Scientist: The target is the bacterial phosphohistidine phosphatase SixA: MDLILWRHAEAEDALPGSSDLDRRLTPKGKAGAREVAAWLSVRIPGRYVLLSSPAVRARETARFLRPDPVIEPALSTATTPSAFLSVTGWPDRRETVVAVGHQPTLGEVAALILTGERFPWVIRKGALWWFRIRPEKGEGPVLRAVLSPETVSSLP

The starting minibinder is: SEEEFERMLRILEKVYRRIKGVDKEDDGDDEYSIKLLKEVLKQLFENLSEEEIEYFVKRLRERI

The structures and binding effects discussed here, however plausible, are predictions rather than measurements.

What does Tyr32Phe/Glu39Lys/Leu44Val/Glu46Asp do to the binder?

Colleague: It is predicted to bind far more weakly. Phe32 lacks the hydroxyl that hydrogen-bonds to the target's Arg144 backbone. Lys39 trades a hydrogen bond with target Thr151 for one with the Val146 backbone, and Val44 keeps target Trp121 but loses Trp129. The starting design remains the parent sequence.

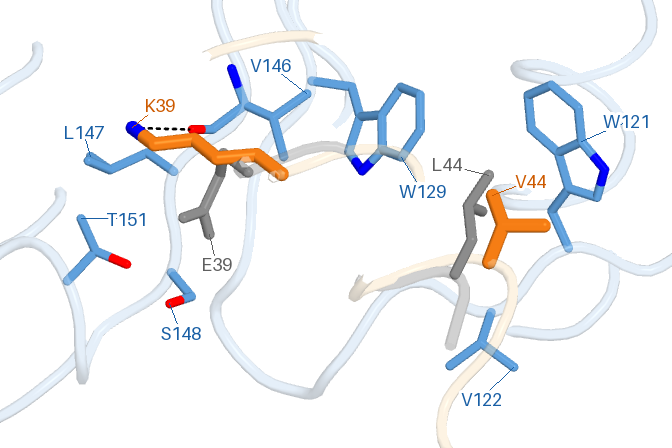
Glu39Lys/Leu44Val near Trp121, Trp129, Val146 and Thr151, with old side chains gray, new ones orange and target residues blue. Throughout, dashed lines are the polar contacts of just the one model drawn; the text goes by what most predictions agree on, which may be fewer bonds.

Scientist: What about Ile11Val/Leu36Glu/Glu39Asp/Glu46Ala?

Colleague: It ranks far lower, with no reliable placement on SixA. Leu36 normally lies against the target strand from Leu143 to Val146, where burying a charge is probably costly, though any of the mutations could contribute.

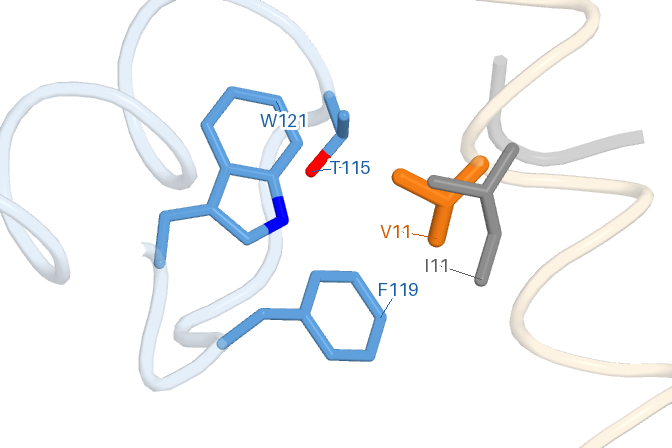
Ile11Val beside target Thr115, Phe119 and Trp121.

Scientist: And Val22Ala/Gly28Arg?

Colleague: That is predicted to improve binding and becomes the parent sequence. Ala22 still touches target Val142, while Arg28, in the binder's loop, adds a hydrogen bond to the target's Arg144 backbone. Binder Glu25 and Asp26 gain salt bridges to target Arg134 and Arg132, respectively. Perhaps the smaller alanine lets the first helix settle closer.

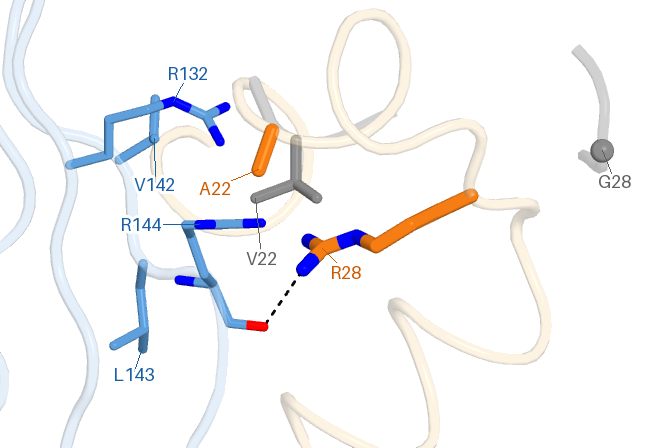
Val22Ala/Gly28Arg with target Arg132, Val142 and Arg144.

Scientist: How does Lys14Pro/Arg18Ala/Glu25Lys/Leu44Tyr fare?

Colleague: It is predicted to diminish binding sharply. Ala18 no longer reaches target Gly140 and Pro141, and Lys25 pairs with target Glu139 in place of Arg132 and Arg134. Tyr44 loses target Trp129, and proline at 14 may distort the binder's first helix.

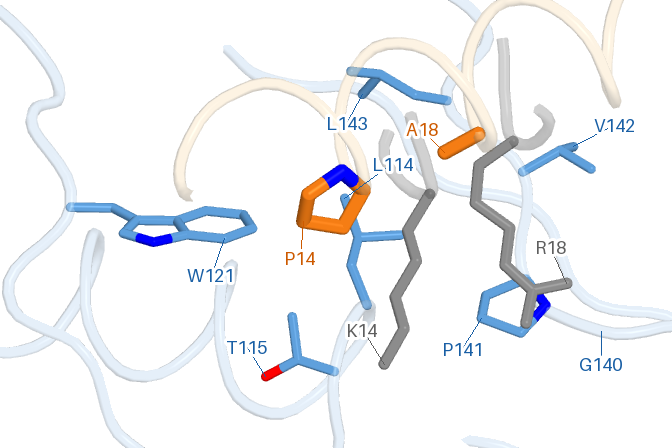
Lys14Pro/Arg18Ala near target Leu114, Thr115 and Pro141.

Scientist: What happens with Lys14Arg/Gly21Ala/Tyr32Phe/Lys35His?

Colleague: The design ranks lower. Arg14 preserves lysine's contacts with target Thr115, while Ala21 and His35 add packing against target Val142 and Leu155. However, Phe32 again gives up the hydrogen bond to the target's Arg144 backbone, which may outweigh those gains.

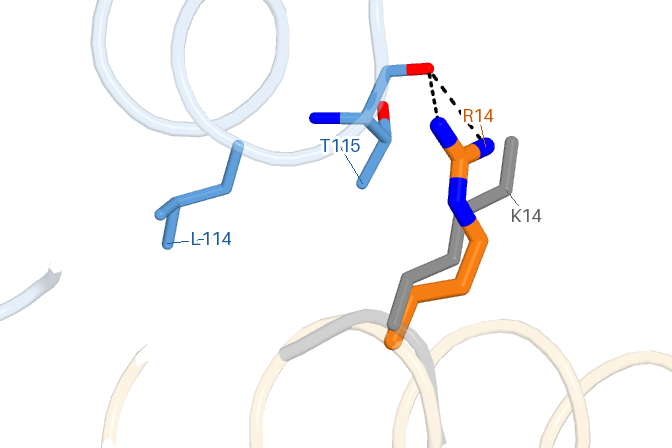
Lys14Arg beside target Leu114 and Thr115.

Scientist: And with Arg18Leu/Leu36Val/Lys42Arg/Glu46Pro?

Colleague: It is predicted to bind more tightly and is the new parent sequence. Leu18 keeps the packing against target Leu114, a plausible match for a nonpolar side chain, and the backbone hydrogen bond with Leu143. Val36 still covers target Ala145 and Val146, and Arg42 gains a hydrogen bond through its backbone to target Arg124, which Pro46 only grazes. No single mutation can take the credit.

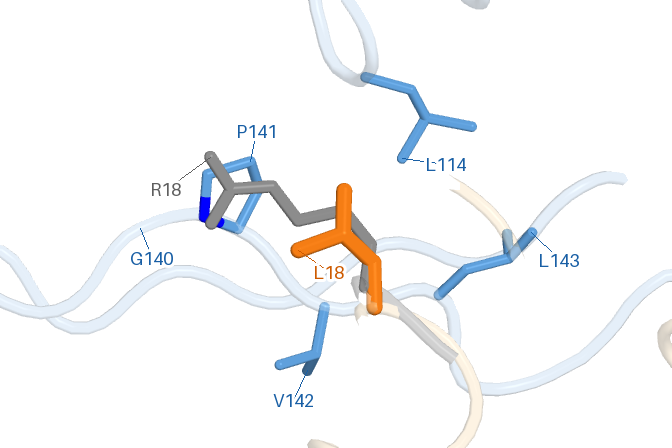
Arg18Leu among target Leu114, Pro141 and Leu143.

Scientist: What is the effect of Ile11Asp/Lys14Ala/Ala22Glu/Gln43Leu?

Colleague: It is predicted to be very harmful, leaving no dependable model of the complex. Acids replace the nonpolar residues that meet target Phe119 and Val142, probably a poor fit. Leucine also cannot reproduce Gln43's hydrogen bonds to the target's Trp129 and Arg124 backbone.

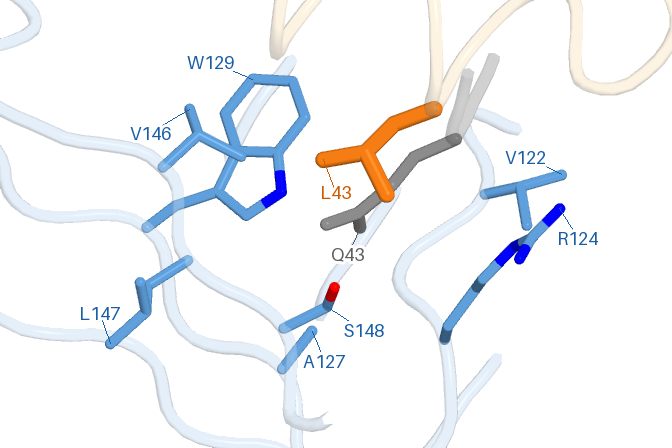
Gln43Leu near target Arg124, Trp129 and Val146.

Scientist: How about Glu25Gln/Gln43Arg?

Colleague: This ranks far lower, and the binder's position is uncertain. Gln25 lacks the charge for salt bridges to target Arg132 and Arg134. Arg43 would put a longer, positive side chain beside target Arg124, possibly disrupting the hydrogen bonds glutamine makes there.

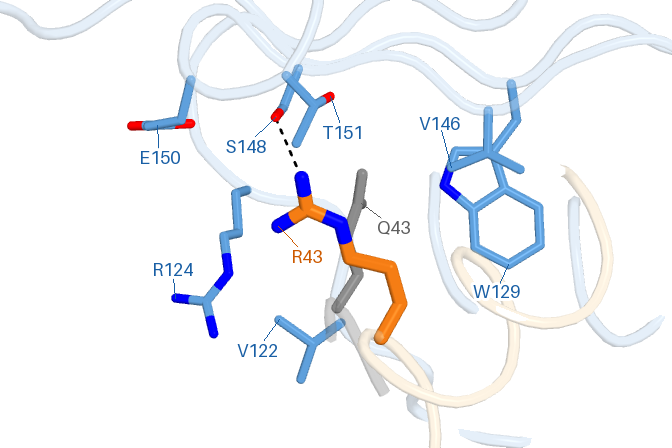
Gln43Arg with target Arg124, Trp129 and Glu150.

Scientist: What does Leu18Phe/Ile19Ala/Ala22Lys/Tyr32Phe give?

Colleague: It is predicted to impair binding severely, with no trustworthy arrangement to inspect. Judging from the parent sequence, Ala19 would withdraw packing from target Leu143, Lys22 would bring positive charge near target Arg144, and Phe32 would forfeit tyrosine's hydrogen bond.

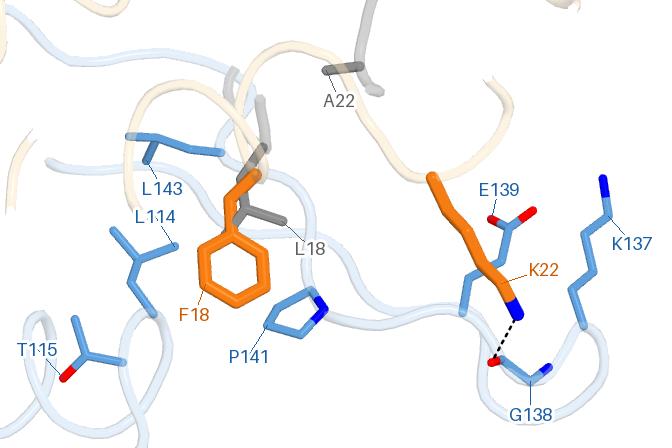
Leu18Phe/Ala22Lys near target Leu114, Glu139 and Leu143.

Scientist: And Gly21Ala/Asp26Gly/Tyr32His/Leu44His?

Colleague: It is predicted to bind more weakly. Gly26 loses the salt bridges to target Arg132 and Arg144. His32 retains the hydrogen bond but not tyrosine's packing against target Leu155 and Pro156. His44 gains target Phe119 and Val122 while leaving Trp129, apparently too little compensation.

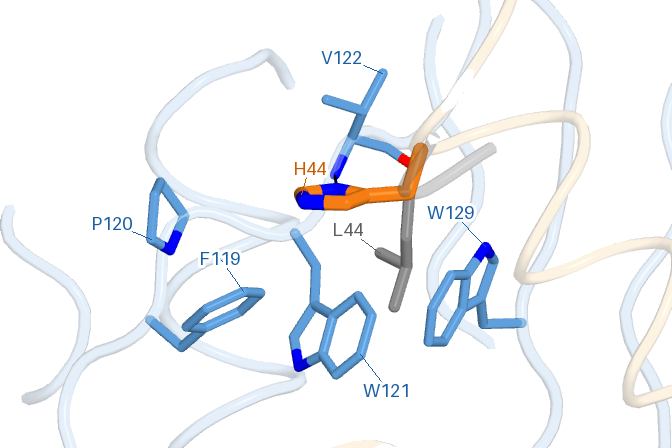
Leu44His among target Phe119, Trp121, Val122 and Trp129.

Scientist: Where does Leu18Met/Ala22Tyr/Glu25Lys/Asp26Ser rank?

Colleague: Far lower. Met18 adds contact with target Pro141 and Tyr22 hydrogen-bonds to target Arg144, but neither Lys25 nor Ser26 keeps a steady hold on SixA. Losing both acids facing its arginine cluster is a likely cause.

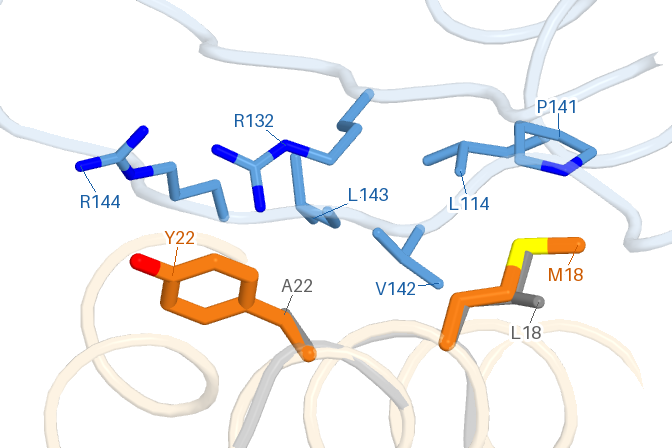
Leu18Met/Ala22Tyr beside target Leu114, Pro141, Val142 and Arg144.

Scientist: What about Ile19Leu/Glu25Asp/Arg28Ala/Glu39Gln?

Colleague: It is predicted to diminish binding greatly, and no clear binding mode emerges. Ala28 cannot make arginine's hydrogen bond to the target backbone, and neutral Gln39 may be a poorer partner than glutamate for the hydroxyls of target Ser148 and Thr151.

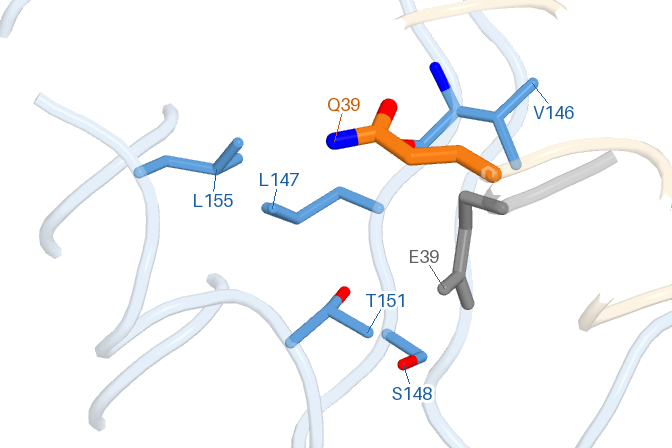
Glu39Gln near target Val146, Ser148 and Thr151.

Scientist: How does Lys14Leu/Lys35Ser/Val36Phe/Gln43Leu compare?

Colleague: It is predicted to bind much more weakly and cannot be placed reliably. Phe36 may be too bulky where valine meets target Ala145 and Val146. Leu43 again removes glutamine's hydrogen-bonding group, and Ser35 may fall short of the target's Ser154 backbone, which lysine reaches.

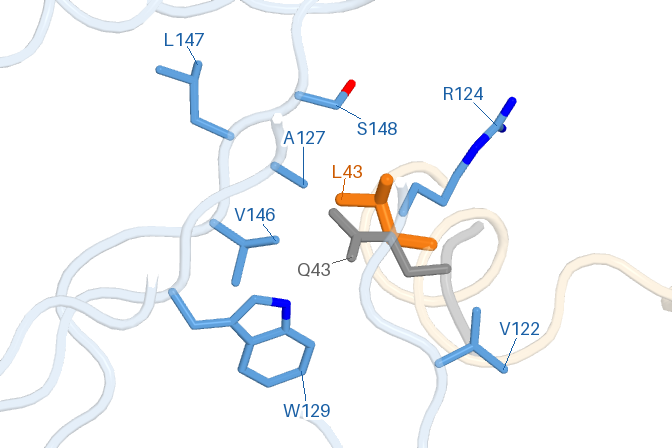
Gln43Leu beside target Arg124, Ala127 and Trp129.

Scientist: And Ala22Ile/Asp26Ser?

Colleague: The pair is predicted to be very harmful, leaving the geometry unresolved. Isoleucine could crowd alanine's spot against target Val142 and Arg144, while serine removes the charge that pairs with target Arg132 and Arg144.

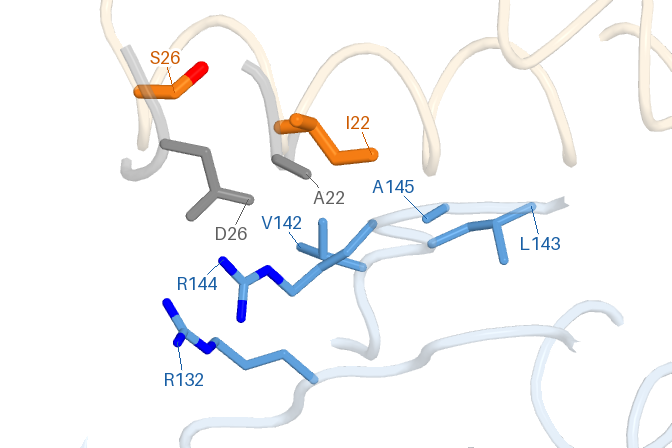
Ala22Ile/Asp26Ser with target Arg132, Val142 and Arg144.

Scientist: What comes of Ser1Asn/Gly21Ala/Glu25Gln/Leu44Val?

Colleague: It is predicted to boost binding and becomes the parent sequence. Gln25 gives up its salt bridges but rests against target Arg134, Val44 keeps target Trp121 and Trp129, and binder Pro46 now meets target Val122. Asn1 and Ala21 make little or no contact, and the contacts do not clearly explain the gain. Since Gln25 is tolerated here, Gln43Arg looks the likelier problem in Glu25Gln/Gln43Arg.

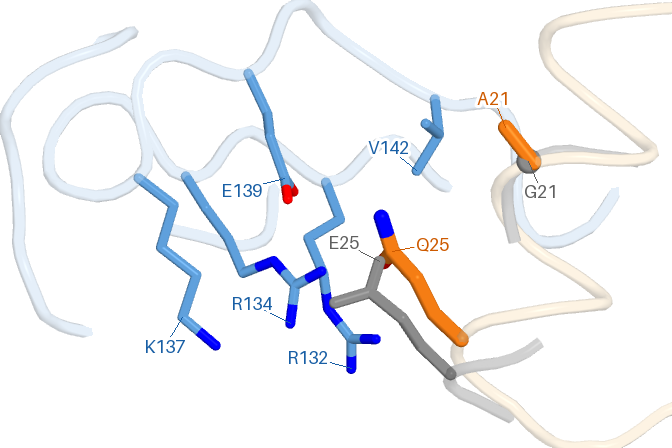
Gly21Ala/Glu25Gln near target Arg132, Arg134 and Val142.

Scientist: How does Ile19Leu/Glu39Lys/Val40Ala/Arg42Ala do?

Colleague: It ranks far lower, without a credible bound structure. Lys39 reverses the charge facing target Ser148 and Thr151, and Ala40 probably leaves a gap where valine sits against target Trp129 and Val146.

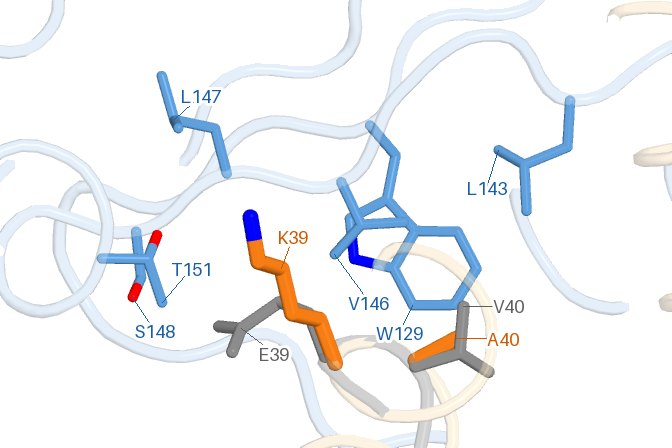
Glu39Lys/Val40Ala beside target Trp129, Val146, Ser148 and Thr151.

Scientist: Which design is best overall?

Colleague: The one combining Val22Ala/Gly28Arg, Arg18Leu/Leu36Val/Lys42Arg/Glu46Pro and Ser1Asn/Gly21Ala/Glu25Gln/Leu44Val. It ranks far higher than the start and has a confidently predicted interface. Its sequence is: NEEEFERMLRILEKVYRLIKAADKQDDRDDEYSIKVLKEVLRQVFPNLSEEEIEYFVKRLRERI

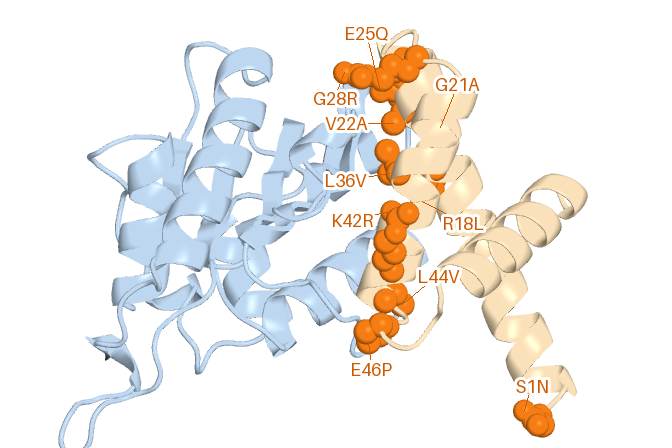
The final complex, with the target pale blue, the binder pale orange and side chains that differ from the start as orange spheres.

Scientist: So what does SixA want from a binder?

Colleague: The predictions favor a nonpolar core with modestly sized side chains. Binder Ile11, Val15, Leu18 and Ile19 cover target Phe119, Leu114 and Leu143, and a small Ala22 fits against target Val142. On the second helix, valines at 36, 40 and 44 cover target Ala145, Val146, Trp129 and Trp121.

Around that core, they favor an acid at 26 for target Arg132 and Arg144, tyrosine at 32 for the target's Arg144 backbone, glutamate at 39 for its Ser148 and Thr151, and glutamine at 43 for its Arg124 and Trp129. Binder Arg28 ends up hydrogen-bonded to the target's Pro156 backbone, and position 25 can be neutral.

Designs rank lower when they carry charges in the core, bulk at 22 or 36, lysine at 25, or replacements for Asp26, Tyr32, Glu39 or Gln43. Because the mutations come in groups, each of these preferences remains an inference.